User: The target is a DUF3040 domain-containing protein from Streptomyces albireticuli: MPSETPDEAIRRLEAERHMYSETFKNTDAGDPVTRAQLQQEMNSRTNEIQEIRADMAAGGDCLQRIVFLALAAGAGATAWWAPWPSWARLLLAVAAVGLLWIGAS
The starting antibody Fv is: VH: EVKLEESGGGLVQPGGSLKLSCAASGFTIDDYYMSWVRQTPDKRLELVAATFSDGDETYYPDSVKGRFTISRDRAKNTLYLQMSSLKSEDTAMYYCTRANPKNPGFLQYWGQGTLVTVSA VL: DIVMTQSQKFMSTSVGDRVTVTCKASQNVGKFLAWYQQKPGQSPKGLIYSASTRDSGVPDRFIGSGSGTDFTLTISNVQSGDLAEYFCQQFKGFPLTFGAGTKLELK

Structure prediction before any mutation:
Amino acid sequence: MPSETPDEAIRRLEAERHMYSETFKNTDAGDPVTRAQLQQEMNSRTNEIQEIRADMAAGGDCLQRIVFLALAAGAGATAWWAPWPSWARLLLAVAAVGLLWIGAS
Amino acid sequence: EVKLEESGGGLVQPGGSLKLSCAASGFTIDDYYMSWVRQTPDKRLELVAATFSDGDETYYPDSVKGRFTISRDRAKNTLYLQMSSLKSEDTAMYYCTRANPKNPGFLQYWGQGTLVTVSA
Amino acid sequence: DIVMTQSQKFMSTSVGDRVTVTCKASQNVGKFLAWYQQKPGQSPKGLIYSASTRDSGVPDRFIGSGSGTDFTLTISNVQSGDLAEYFCQQFKGFPLTFGAGTKLELK
């Protein structure tokens, strides 16, 4: 059974929010109870979209950090095992620090 | 007077394609939520596609996602449903609907429907 | 998906009677519910929206009520023209979903 992907969920929530926004535009200002209910429905969708996007960003950041830490470990191991000239060791150290910085940020 | 007139239904084999049309009069389709709703032989109603007032956002349920495409032709004031990879369970009467602008989830106007039969 | 349940598939009535069609939502839909009427051989017609608001031209004898999960459509003083199938539909979220319908018949 296919589940809804994060992108599909965002599009659905955006469509629902848009539906409530159109209803809000057409609701008389003299009916503040209905307008408040519609605003609550719109805010709920906005909050849920932000939550999904935050989860996607957190998952991506974690994977990115793991990849850069693995690359930095490989570069450091290469520098330790090989009899590189001093200038080559400096370049490998700078690359490893750069990869650690990208992965940590 | 608001009027919706569907056409393009017919008999098609499984895996086939069909394009339904809904000619609208009495309003400009770009200003409204428009939908396709089908009624299967057991009389059950199912939303199969929706498009929103500016036409940029669409919705499809899982049962038709990737197979059906809703679109508008602004010059002809006509709504379309492109159906592909048709299955026997797609057999239904297909209705074009226009939502109430003050309550877009209420499908205020329905056309007469066009019958789609998917049979080997 | 929000499942809409109409437990009575058929209801028998007589002209002049009062009949109540029920609809239950699988989760809270607030007042975001509509009712539709489909006469034999015809397309559905919008009847009630926002649980209790009659669409223009709908007679006063059609009374919608409820909120949350439990909804009713009451038809007082049933007329022969009211013999049709009645569907509820939620519009709290997509997909918009319908009940299976309740067919009103003469005794």
Where does it sit?

Model: On a mostly helical surface, with the heavy chain along target residues E8 to N26 and the light chain spanning R12 to Y20 and reaching E41 and R45. Numbering is sequential along each chain. Every structure and outcome here comes from a computational prediction, not a measurement.

User: Heavy-chain E57, in CDR-H2, hydrogen-bonds to target H18 and lies near the like-charged E14. How would E57→S change the interaction?

Model: It is predicted to change little. Serine makes no lasting contact, so losing the bond may offset relieving the repulsion. The starting design remains the current lead.

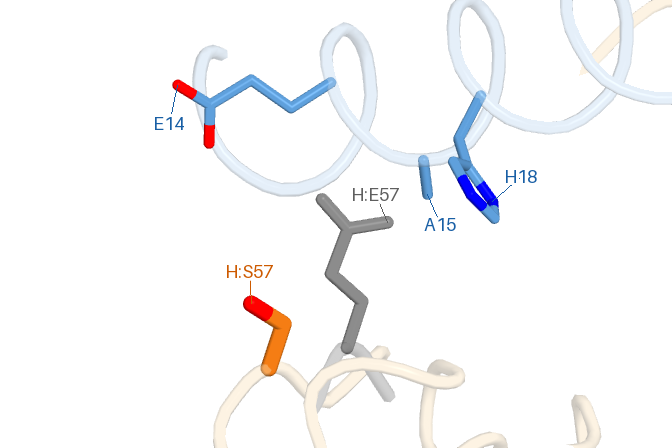
Heavy-chain E57→S near target E14, A15 and H18, with the old side chain gray, the new one orange and target residues blue. The close-ups each come from a single predicted structure, whose polar contacts are dashed; the description keeps to bonds found in a majority of the models.

User: Light-chain F94, in CDR-L3, rests against target R12, A15, E16 and M19, with a backbone hydrogen bond to E16. What happens to binding with F94→L?

Model: Predicted binding is roughly unchanged, so F94 stays. Leucine keeps everything except the R12 contact, suggesting that a nonaromatic hydrophobe can serve here.

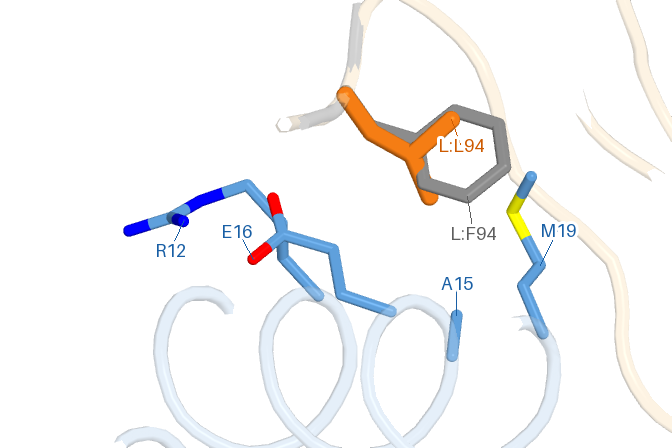
Light-chain F94→L with target R12, A15, E16 and M19.

User: Heavy-chain Y59, in CDR-H2, leans on target R12. Which way does binding move with Y59→F?

Model: Neither way, in the prediction, and Y59 stays. The ring still meets R12, so the hydroxyl seems dispensable.

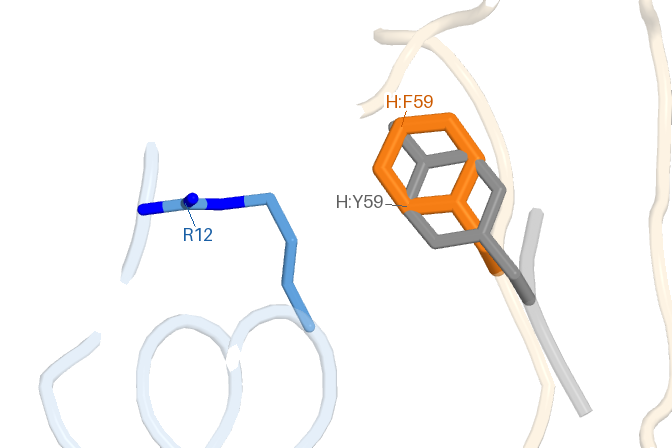
Heavy-chain Y59→F beside target R12.

User: The backbone of heavy-chain P101, in CDR-H3, hydrogen-bonds to target N26. Tighter or looser after P101→K?

Model: Neither is predicted, and proline stays. Lysine only grazes target E22 and N26, while heavy-chain K102 gains a backbone bond to T23, perhaps compensating.

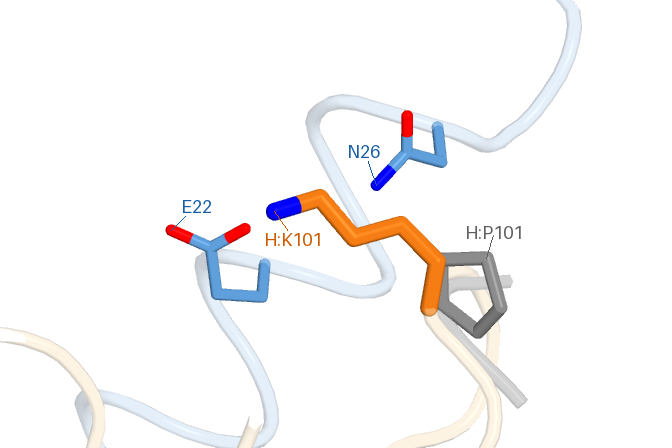
Heavy-chain P101→K near target E22 and N26.

User: Heavy-chain P104 lies against target M19 and T23, N103 brushes T23, and G105 brushes M19. Light-chain K92 makes backbone hydrogen bonds with target Y20 and R45. Is heavy-chain N103→G/P104→L/G105→R with light-chain K92→R an improvement or a regression?

Model: A predicted regression, and it is dropped. The variant cannot be placed reliably, so contacts offer no explanation. Moving glycine and removing proline could reshape CDR-H3, but no substitution can be singled out.

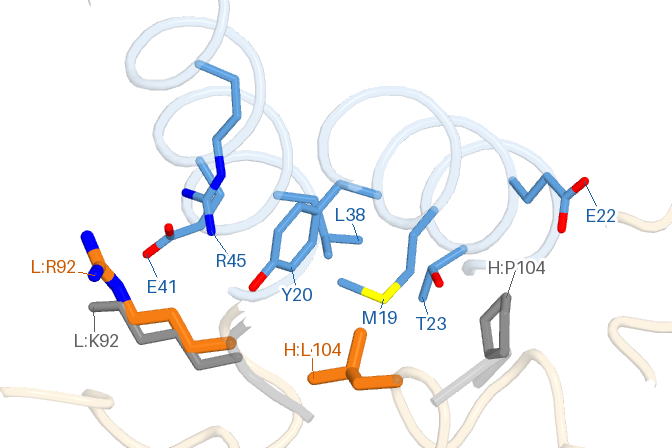
Light-chain K92→R and heavy-chain P104→L amid target M19, Y20, T23, E41 and R45.

User: Light-chain F32, in CDR-L1, touches target Y20 and E41. How would F32→W change the interaction?

Model: It is predicted to strengthen it greatly, making this the current lead. Tryptophan keeps those contacts, reaches Q37 and L38, and hydrogen-bonds to E41, while light-chain K31 gains a bond to target T34. The indole probably helps by covering more surface and supplying an NH donor that phenylalanine lacks.

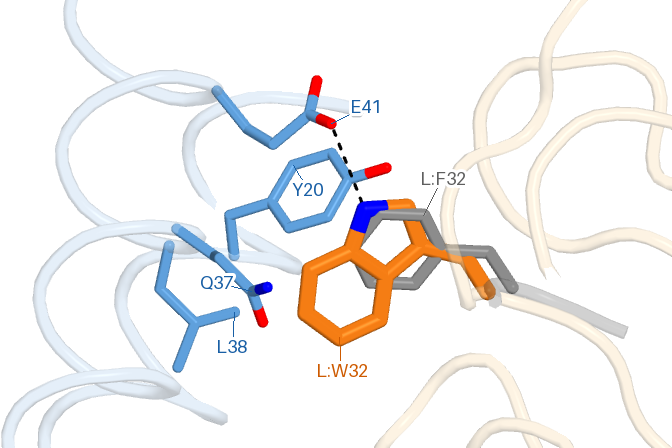
Light-chain F32→W with target Y20, Q37, L38 and E41.

User: Heavy-chain F52 touches target A15. Light-chain F91 bonds to target Y20 through its backbone, K92 now forms a salt bridge with E41, and G93 skims E16 and R45. Which way does binding move with heavy-chain F52→W and light-chain F91→V/K92→R/G93→W?

Model: Sharply downward in the prediction, so the current lead stands. W52 adds target H18, W93 meets R45, and V91 and R92 retain the earlier bonds, although light-chain K31 loses its bond to T34. The contacts don't explain so large a drop or identify a culprit.

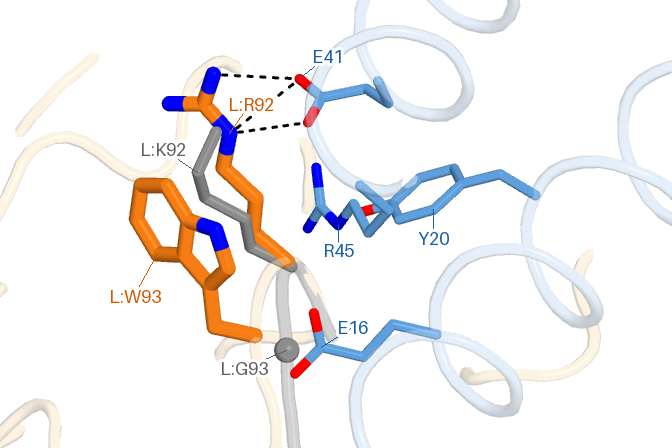
Light-chain K92→R/G93→W with target E16, Y20, E41 and R45.

User: Heavy-chain S53 has no stable contact, E57 hydrogen-bonds to target A15 and H18, and N103 grazes T23. Light-chain G93 skims target E16 and R45. Tighter or looser after heavy-chain S53→K/E57→F/N103→V with light-chain G93→S?

Model: Tighter, as modelled, and all four enter the current lead. K53 forms a salt bridge with target E22 and F57 lies against R11, while V103 and S93 remain marginal. Charge pairing and a ring against arginine are plausible reasons, but this variant cannot apportion credit.

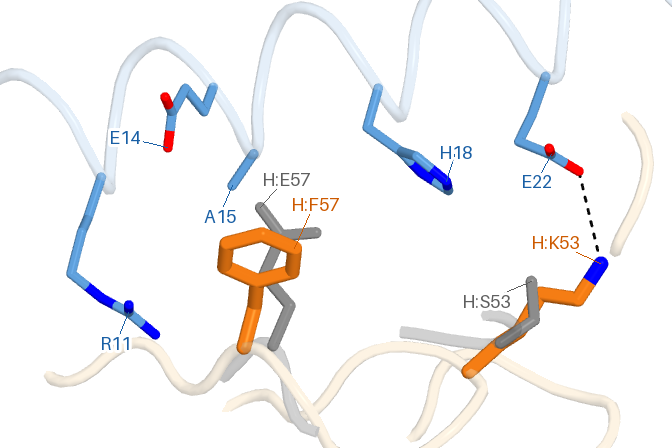
Heavy-chain S53→K/E57→F with target R11, A15, H18 and E22.

User: Heavy-chain Y33, in CDR-H1, hydrogen-bonds to target H18 and touches H18 and E22. Is Y33→H an improvement or a regression?

Model: A predicted improvement, and it becomes the current lead. Histidine gives up H18 and hydrogen-bonds to E22, while heavy-chain F57 takes over the R12 contact from Y59. The shorter ring may place its donor well for the carboxylate that heavy-chain K53 also engages.

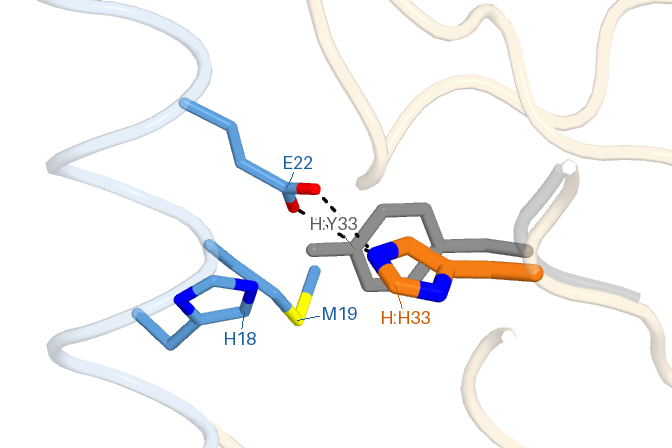
Heavy-chain Y33→H with target H18, M19 and E22.

User: Heavy-chain F57 covers target R11, R12 and A15, and P104 touches M19 and E22. Light-chain K31 contacts target T34 and Q37, and W32 spans Y20, Q37, L38 and E41. How would heavy-chain F57→E/P104→F with light-chain K31→Y/W32→K change the interaction?

Model: It is predicted to weaken it severely, and none is kept. No dependable binding geometry emerges. Swapping well-seated aromatic rings for charged side chains may be responsible, though the effects cannot be separated.

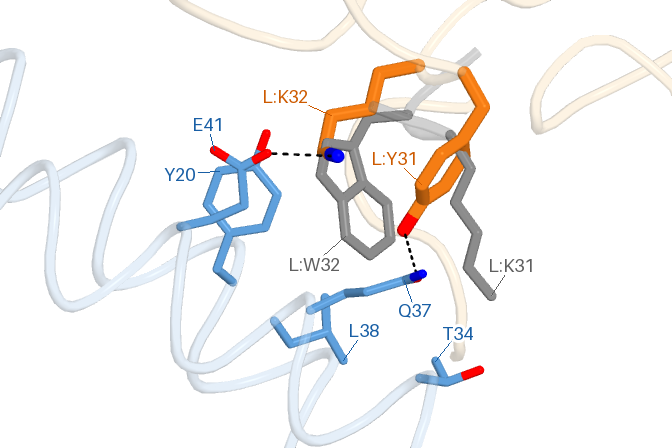
Light-chain K31→Y/W32→K with target Y20, T34, Q37, L38 and E41.

User: Light-chain K92 has backbone bonds with target Y20 and R45 and a salt bridge to E41, but its charge sits near R45. What happens with K92→L?

Model: Predicted binding gets much weaker, so lysine stays. Leucine preserves the backbone bonds but loses the salt bridge. Pairing with E41 apparently outweighs any repulsion from R45.

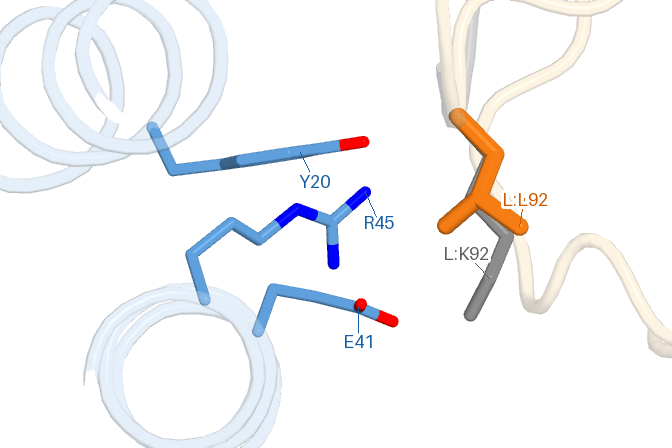
Light-chain K92→L with target Y20, E41 and R45.

User: Light-chain S93 only brushes target E16 and R45. Which way does binding move with S93→K?

Model: No shift is predicted, and serine stays. Lysine is just as peripheral and forms no salt bridge with E16, which probably explains the indifference.

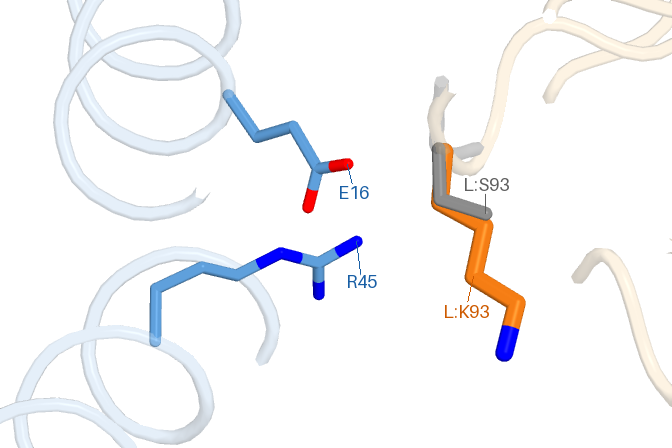
Light-chain S93→K near target E16 and R45.

User: Heavy-chain F57 covers target R11, R12 and A15. Light-chain K31 hydrogen-bonds to target T34, W32 hydrogen-bonds to E41, and F91 grazes Y20. Tighter or looser after heavy-chain F57→L with light-chain K31→N/W32→F/F91→Y?

Model: Much looser, as computed, so it is dropped. The antibody shifts, L57 trades the arginines for target E14, N31 and F32 lack those hydrogen bonds, and Y91 stays marginal. Heavy-chain H33 also leaves E22. The loss may be spread across both chains.

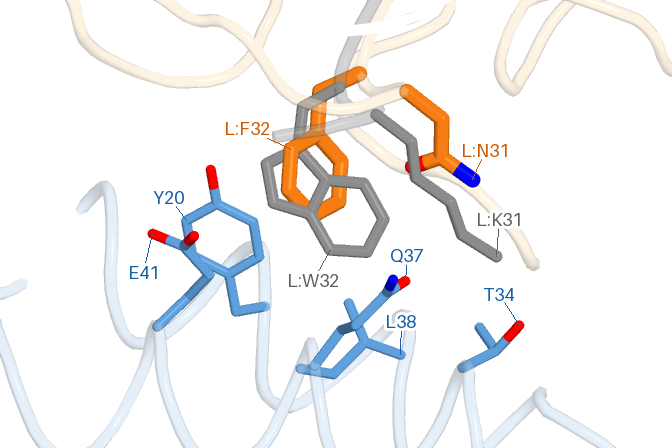
Light-chain K31→N/W32→F with target Y20, T34, Q37, L38 and E41.

User: Light-chain W32 touches target Y20, Q37, L38 and E41, hydrogen-bonding to the last. Is W32→F alone an improvement or a regression?

Model: A large predicted regression, so tryptophan stays. Phenylalanine loses Q37 and the E41 bond, while light-chain K31 loses T34 and K92 loses its salt bridge. The indole seems to hold its neighbours in position too.

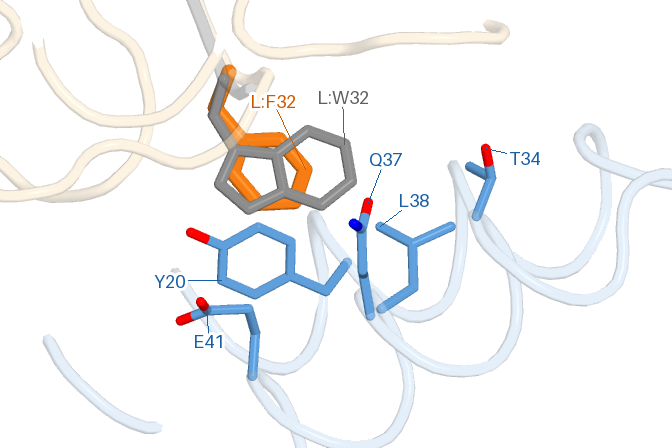
Light-chain W32→F with target Y20, T34, Q37, L38 and E41.

User: Heavy-chain Q108 has no persistent contact. Light-chain K31 and W32 bond to target T34 and E41 respectively, and F94 touches R12, E16 and M19. How would heavy-chain Q108→E with light-chain K31→N/W32→F/F94→L change the interaction?

Model: It is expected to weaken it greatly, and the current lead stands. E108 makes no steady contact and L94 keeps the old ones, but N31 and F32 lack their predecessors' bonds and heavy-chain H33 leaves target E22. Given its effect alone, W32→F could suffice to explain this.

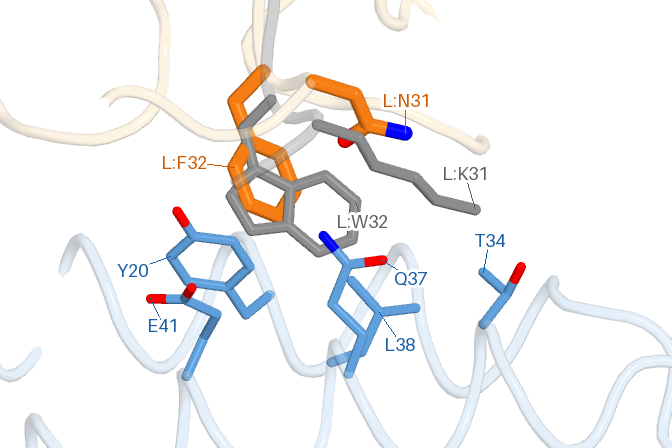
Light-chain K31→N/W32→F near target Y20, T34, Q37, L38 and E41.

User: Heavy-chain F57 rests on target R11, R12 and A15. What happens with F57→M?

Model: Predicted binding gets much weaker, so phenylalanine stays. Methionine retains only A15, and heavy-chain H33 loses target E22. A flat ring probably suits the arginines better than a flexible chain does. That would also fit the earlier tie between glutamate and serine, neither of which has a ring.

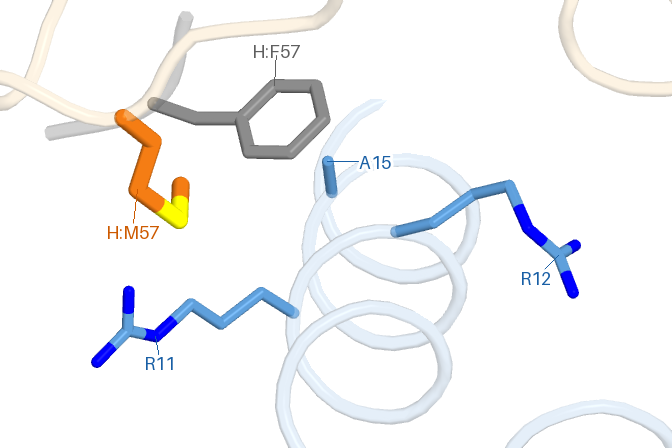
Heavy-chain F57→M with target R11, R12 and A15.

User: Heavy-chain K53 forms a salt bridge with target E22. Which way does binding move with K53→Q?

Model: Steeply downward in the prediction, so lysine stays. Glutamine hardly reaches E22, and heavy-chain H33 no longer nestles against it. Positive charge seems to matter here, beyond simple polarity.

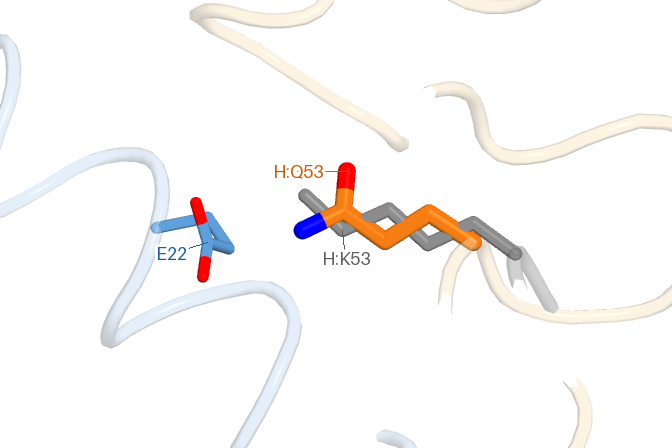
Heavy-chain K53→Q beside target E22.

User: Which design is best overall?

Model: The one carrying heavy-chain Y33→H/S53→K/E57→F/N103→V and light-chain F32→W/G93→S. It has a confidently modelled interface and is predicted to bind far better than the start.
Its sequence is: VH: EVKLEESGGGLVQPGGSLKLSCAASGFTIDDYHMSWVRQTPDKRLELVAATFKDGDFTYYPDSVKGRFTISRDRAKNTLYLQMSSLKSEDTAMYYCTRANPKVPGFLQYWGQGTLVTVSA VL: DIVMTQSQKFMSTSVGDRVTVTCKASQNVGKWLAWYQQKPGQSPKGLIYSASTRDSGVPDRFIGSGSGTDFTLTISNVQSGDLAEYFCQQFKSFPLTFGAGTKLELK

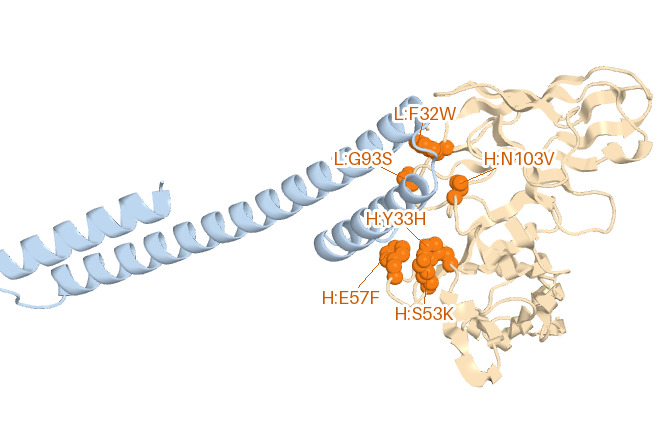
The whole final complex, with the target pale blue, the binder pale orange and side chains that differ from the start as orange spheres.

User: What does this target want from a binder?

Model: The predictions favor engaging target E41 and E22 with both a positive charge and a hydrogen-bonding ring. At E41, these are light-chain K92 and W32, whose broad indole also covers Y20, Q37 and L38. At E22, they are heavy-chain K53 and H33. Target R11, R12 and A15 favor an aromatic ring at heavy-chain 57.

Heavy-chain F52 and P104 and light-chain F94 provide hydrophobic contact around target M19, and light-chain K31 bonds to T34, though their individual worth is less clear. Heavy-chain 59 and 101 and light-chain 93 and 94 tolerate the single substitutions tried, without predicted gain.

The predictions argue against shrinking light-chain W32, neutralizing light-chain K92 or heavy-chain K53, or replacing the ring of heavy-chain F57 with a flexible side chain.